The target was the putative HTH-type transcriptional regulator YbaQ from Acetobacteraceae.

Target sequence: MPRDRHRCPTHPGELLRLDVIPAGFKETSEIAQAPGISCPHLHEILATRKPITPELAERLGQLLGNGPDLWIRMQAAHDDWQAAHPGIP

Starting nanobody, numbered sequentially along the chain: QVQLAETGGGLVQPGGARTLSCAASESIDSMVILGWYRQAPGKPRELVAEILFTGITNYGDSLKGRFTISRDNAANTVNLQMNNLAPEDTALYYCNARVYEGGHLNRYWGQGTQVTVSS

This is the structural model for those sequences.
Amino acid sequence: MPRDRHRCPTHPGELLRLDVIPAGFKETSEIAQAPGISCPHLHEILATRKPITPELAERLGQLLGNGPDLWIRMQAAHDDWQAAHPGIP
Amino acid sequence: QVQLAETGGGLVQPGGARTLSCAASESIDSMVILGWYRQAPGKPRELVAEILFTGITNYGDSLKGRFTISRDNAANTVNLQMNNLAPEDTALYYCNARVYEGGHLNRYWGQGTQVTVSS
Repeated sequence: MPRDRHRCPTHPGELLRLDVIPAGFKETSEIAQAPGISCPHLHEILATRKPITPELAERLGQLLGNGPDLWIRMQAAHDDWQAAHPGIP
Repeated sequence: QVQLAETGGGLVQPGGARTLSCAASESIDSMVILGWYRQAPGKPRELVAEILFTGITNYGDSLKGRFTISRDNAANTVNLQMNNLAPEDTALYYCNARVYEGGHLNRYWGQGTQVTVSS
């Protein structure tokens, strides 16, 4: 399926916020403790305002059991789109 | 394009059991969420069970304990074991997958398999 050029790729924080956390965690703070980041930093990621860095992707992948690759790939696609579409949120 | 094919539906007696299976046209290892939904006549489609790429499972209200979702990577299927079935479980059961492709989480549905619990 061709990429929709007019729609920003899914930020990995959105997957965390909408699907992962509701399925397996009672509080967002539980997920922040495992990667070693502050709750405010986690909230920025969930709000798609901060990236999942490669270091965080490794820690999330270890916590969640899926490895880092999905997180890195989603963030990269989002960042590439943003770089090609400056000024679009 | 992911295709999903459900099997295992049919007529079952109250208190009975049934296993639904969903075969995927692509590897389920690459799918972010696999699940089962159901729709009874005149009602909205509702979540029955889902299993995430992390192994975490989630169930519709009051279904945990009676229904169990699992994946079989060797057979490339996601399965729903249903126990102690009652007439209120009568519905069209749909397989669903959310797949990360082309930069987006895309959602795919099967055509559904009917489960009918006779009184």

All structures and outcomes here come from a structural model and are plausible predictions, untested by experiment.

## Trial 1: G102D

The replacement G102D, in CDR3, was predicted to leave binding about the same. Gly102 had only grazed the target's Arg3, whereas aspartate lay against it and formed a salt bridge. Despite the complementary charges, the pairing brought no net benefit, and the starting design remained the baseline.

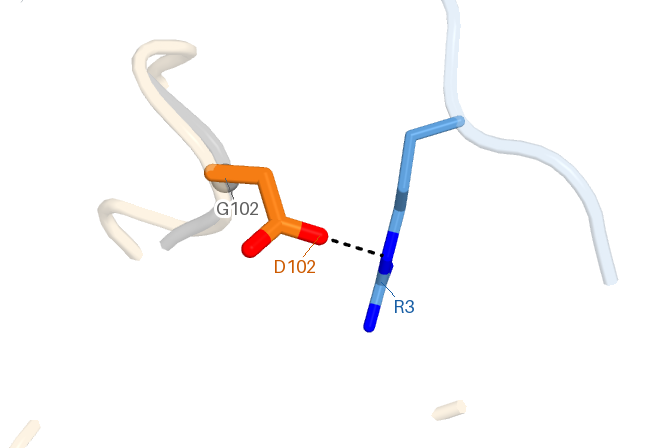
G102D beside the target's Arg3, with the old side chain gray, the new one orange and target residues blue. These views use one predicted model apiece and draw its polar contacts as dashes; the text goes by what most predictions agree on, which may be fewer bonds.

## Trial 2: H104Q

Predicted binding hardly changed with H104Q, also in CDR3. Like histidine, glutamine rested against the target's Arg7 and hydrogen-bonded to it, and it added a hydrogen bond to the backbone of Cys8. One polar side chain apparently served as well as the other, so the baseline stood.

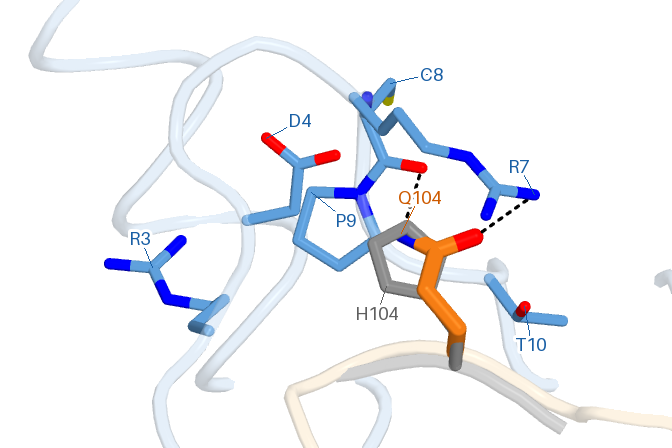
H104Q with target residues including Arg7, Cys8, Pro9 and Thr10.

## Trial 3: V32I and Y100H

Together, V32I in CDR1 and Y100H in CDR3 were predicted to impair binding. Val32 had touched the target's Leu15 and Leu70, while Tyr100 lay against Leu70, Arg73 and Met74. The variant could not be placed reliably and was dropped. Smaller, more polar histidine may suit this largely hydrophobic patch poorly, but the trial did not separate the replacements.

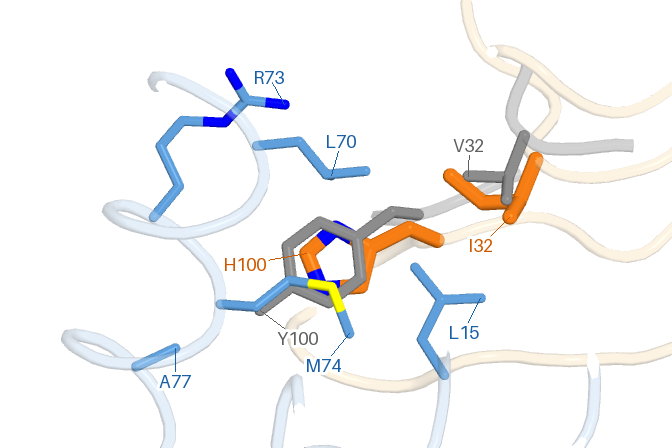
V32I and Y100H with the target's Leu15, Leu70, Arg73, Met74 and Ala77.

## Trial 4: F53Y

In CDR2, F53Y made little difference to predicted binding and was not kept. Phe53 had nestled among the target's Leu15, Val20, Asn66, Leu70 and Trp71. Tyrosine, with its added hydroxyl, retained only Asn66. The contacts did not explain why this cost so little, although gains elsewhere may have compensated.

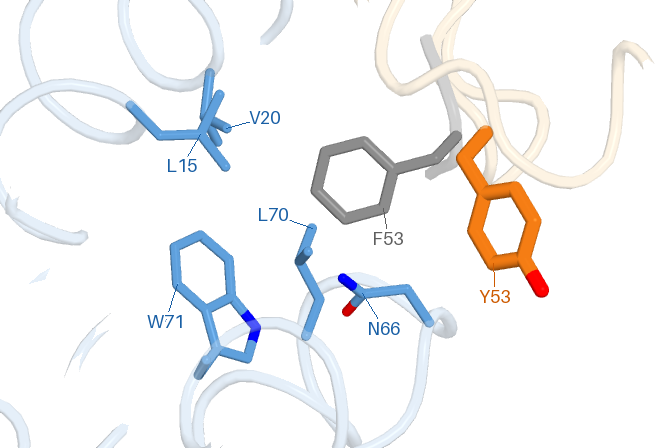
F53Y with the target's Leu15, Val20, Asn66, Leu70 and Trp71.

## Trial 5: Y100G

Y100G was predicted to impair binding. Glycine removed the ring that had covered the target's Leu70, Arg73 and Met74, and no dependable arrangement of the complex emerged. Lost packing and a more flexible CDR3 were both possible causes. Tyr100 stayed in the baseline.

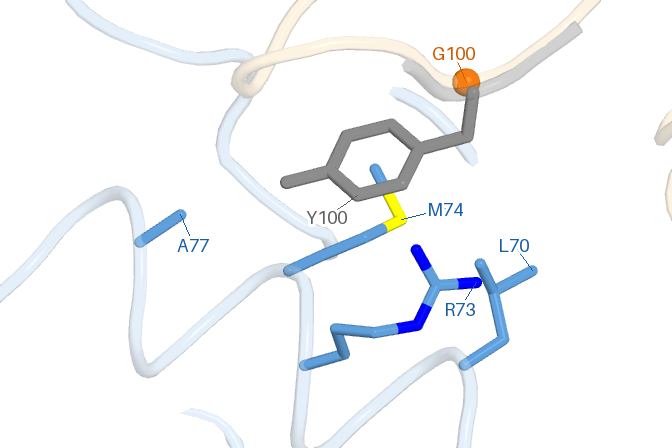
Y100G laid onto the earlier design's pose, beside the target's Leu70, Arg73, Met74 and Ala77.

## Trial 6: Y100W

A larger ring at the same position, Y100W, was also predicted to impair binding and was discarded. Its placement on the target was uncertain. Tryptophan offers ample hydrophobic surface, so the result suggested that the patch around the target's Leu70 and Met74 also required a particular shape.

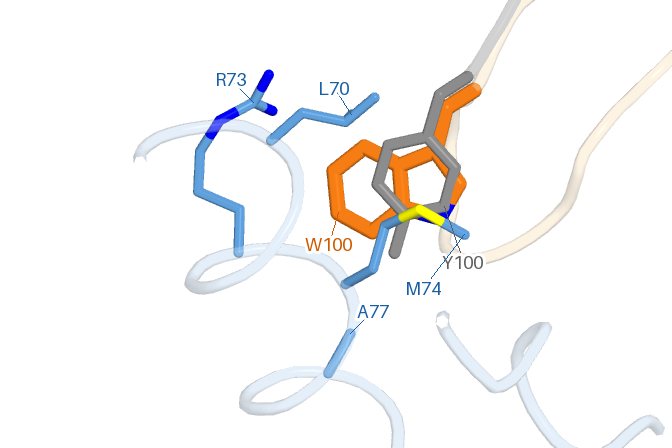
Y100W with the target's Leu70, Arg73, Met74 and Ala77.

## Trial 7: F53P and L105F

Combining F53P in CDR2 with L105F in CDR3 impaired predicted binding, leaving the baseline unchanged. Proline removed the ring seated among the target's Val20, Leu70 and Trp71, and it also restricts the backbone. Phenylalanine added bulk where Leu105 had just brushed the target's Thr10 and Leu15. No reliable complex was obtained, and either replacement could have been responsible.

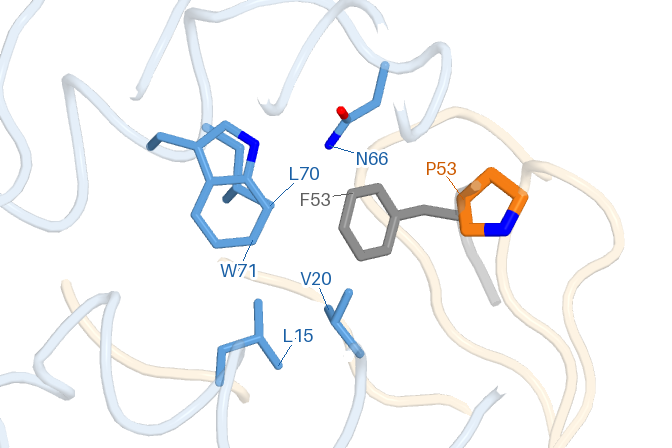
F53P with the target's Leu15, Val20, Asn66, Leu70 and Trp71.

## Trial 8: V32I

On its own, V32I was predicted to improve binding, and it entered the baseline. Valine had contacted the target's Leu15 and Leu70, but the slightly larger isoleucine kept only Leu15, so the benefit may have come from a wider adjustment. The binder's Arg98 now packed against its salt-bridge partner Asp19, and the backbone of Leu105 hydrogen-bonded to the target's Thr10, although Phe53 and Ile56 lost some packing. In hindsight, Y100H was the likelier liability in trial 3.

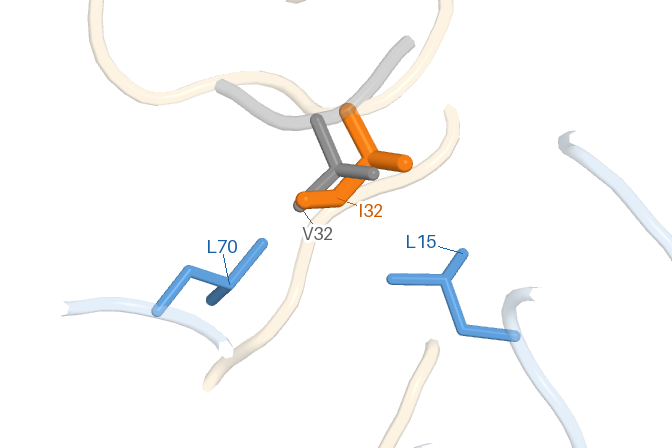
V32I with the target's Leu15 and Leu70.

## Trial 9: H104F

With H104F, predicted binding stayed about level. In this baseline, His104 leaned on the target's Arg7 without a hydrogen bond. Phenylalanine spread its nonpolar ring across Arg7, Cys8 and Pro9, but the broader contact gave no clear advantage, and histidine remained.

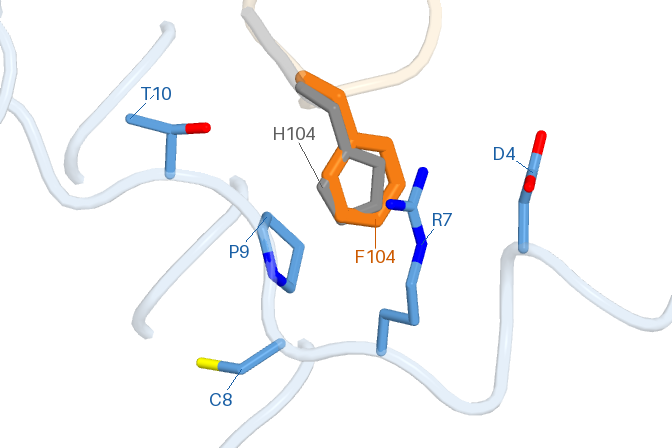
H104F with the target's Asp4, Arg7, Cys8, Pro9 and Thr10.

## Trial 10: T57V and L105H

The pair T57V in CDR2 and L105H in CDR3 was predicted to impair binding severely and was rejected. Thr57 had scarcely reached the target's Ala23, whereas Leu105 had packed against Thr10 and Leu15 besides making its backbone hydrogen bond. The variant had no trustworthy placement. A polar ring in leucine's place seemed the likelier cause, though neither replacement was tried alone.

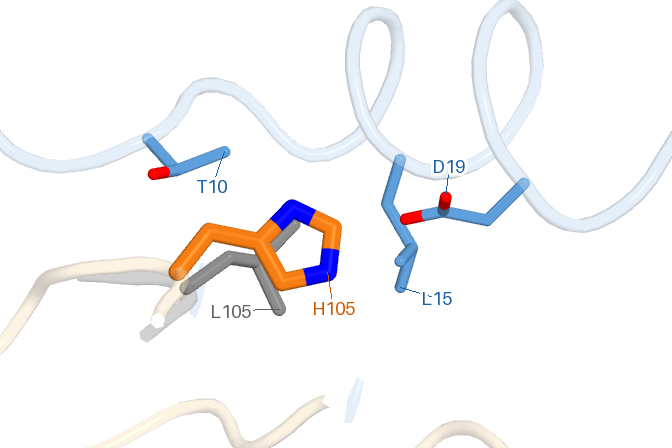
L105H with the target's Thr10, Leu15 and Asp19.

## Trial 11: T54A

T54A, in CDR2, was predicted to improve binding greatly and joined V32I in the baseline. Threonine had pressed against the target's Leu64, while alanine only skimmed Leu64 and Gly65. The binder's neighboring Phe53 now reached Leu64, although the Leu105 backbone lost its bond to the target's Thr10. Trimming a branched, polar side chain may have let the aromatic ring settle more favorably.

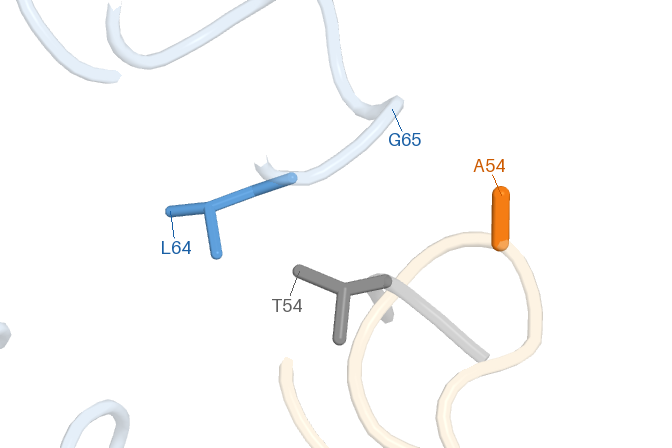
T54A with the target's Leu64 and Gly65.

## Trial 12: F53V and G103L

Making F53V in CDR2 alongside G103L in CDR3 impaired predicted binding, so neither was kept. Valine held on to the target's Asn66 but lost the ring's contacts with Val20, Leu64, Leu70 and Trp71. Leu103 preserved glycine's backbone hydrogen bond to the target's Thr10 and added packing against Pro9. The lost hydrophobic contacts offered a plausible explanation, but G103L could also have contributed.

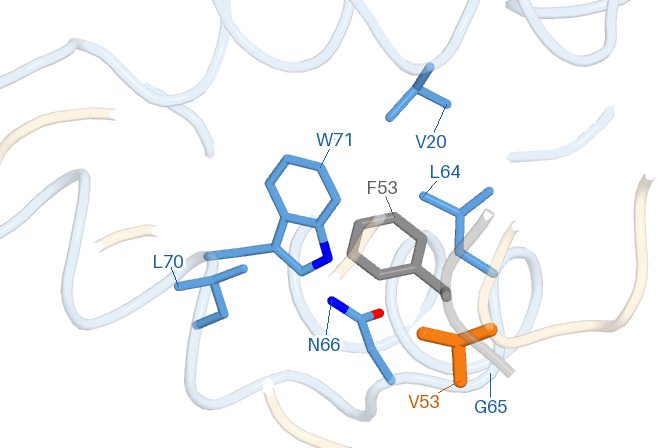
F53V with target residues including Val20, Leu64, Asn66, Leu70 and Trp71.

## Trial 13: N58I

The CDR2 replacement N58I was predicted to impair binding, and the baseline held. Asparagine had lightly touched the target's Pro22 and Ala23, and isoleucine made fuller contact with Ala23. However, the binder's Leu52, Phe53 and Arg98 lost packing against the target's Val20, Leu70 and Asp19, respectively. Those losses may have outweighed the local gain.

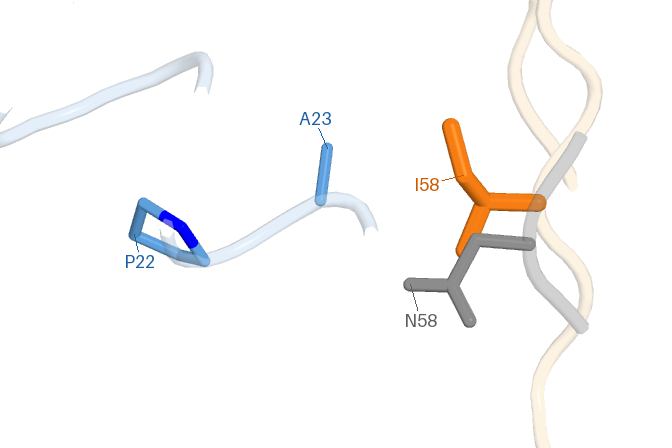
N58I with the target's Pro22 and Ala23.

## Trial 14: N58I and H104F

Made together, N58I and H104F were predicted to improve binding, and both were carried forward. Ile58 now lay against the target's Phe25 as well as Ala23, and the binder's Ile56 also reached Phe25. Phe104 extended histidine's contact with the target's Arg7 to Cys8 and Pro9.

Alone, N58I had been unfavorable, and H104F had been neutral before T54A was present. The combination may have shifted the nanobody enough for Ile58 to find an aromatic partner, so neither replacement could take sole credit.

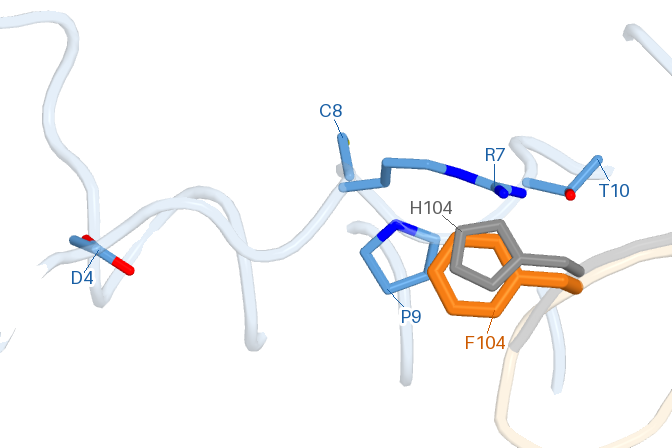
H104F beside the target's Asp4, Arg7, Cys8, Pro9 and Thr10.

## Trial 15: G103M

Predicted binding was impaired by G103M, which was set aside. Methionine kept the backbone hydrogen bond to the target's Thr10 and added packing against Pro9 and Ala77, so the contacts did not explain the result. Glycine may allow a loop conformation that is costly for residues with side chains.

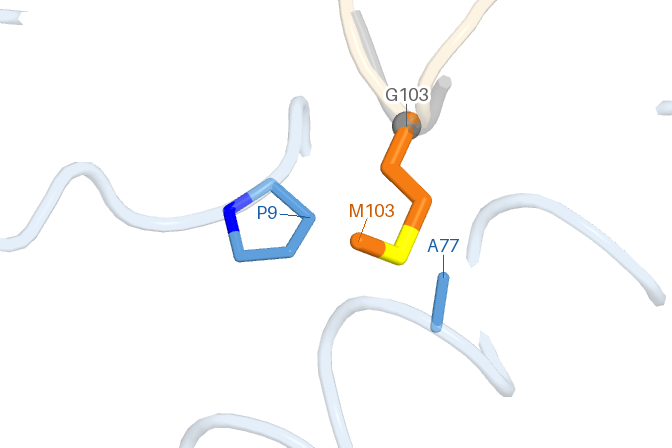
G103M with the target's Pro9 and Ala77.

## Trial 16: Y100F

Removing a hydroxyl through Y100F was predicted to impair binding, and tyrosine was retained. Both rings lay against the target's Leu70 and Met74, leaving no visible reason for the difference. Even this close relative did not substitute for Tyr100.

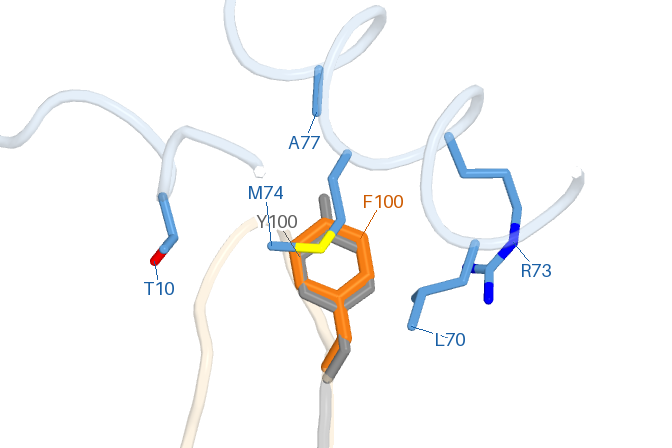
Y100F with the target's Thr10, Leu70, Arg73, Met74 and Ala77.

## What the predictions favored

The best design carried V32I, T54A, N58I and H104F, which together were predicted to improve binding greatly over the start.

Final sequence: QVQLAETGGGLVQPGGARTLSCAASESIDSMIILGWYRQAPGKPRELVAEILFAGITIYGDSLKGRFTISRDNAANTVNLQMNNLAPEDTALYYCNARVYEGGFLNRYWGQGTQVTVSS

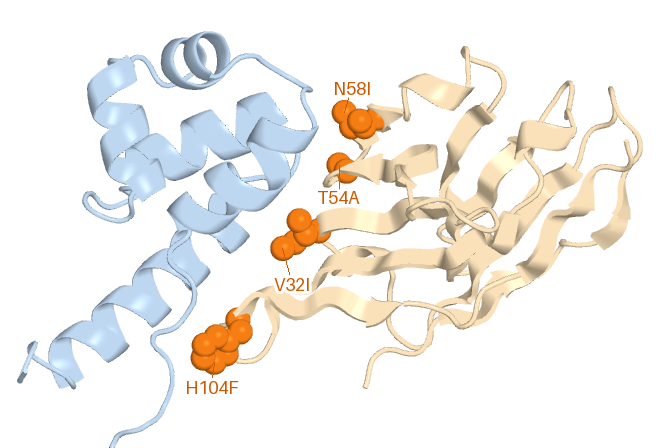
The final complex, with the target pale blue, the binder pale orange and side chains that differ from the start as orange spheres.

The predictions favored a largely hydrophobic binding surface. Binder position 53 suited an aromatic ring, with Phe53 contacting the target's Leu15, Val20, Leu64, Asn66 and Trp71, and position 54 suited a small alanine. Ile32 covered the target's Leu15 and Leu70. Ile56 and Ile58 met the target's Phe25, although Ile58 was favored only alongside Phe104, which lay across the target's Arg7, Cys8 and Pro9.

In CDR3, the preferred residues also included tyrosine at 100, against the target's Leu70 and Met74, and glycine at 103. The backbones of Gly103 and Leu105 hydrogen-bonded to the target's Thr10, while the positively charged Arg98 and Arg107 formed salt bridges with its Asp19.

The predictions argued against replacing Tyr100 or adding bulk at 103 and, less certainly because the replacements came in pairs, against removing the ring at 53 or putting one in place of Leu105. Extra polar contacts from positions 102 and 104 offered no clear predicted gain.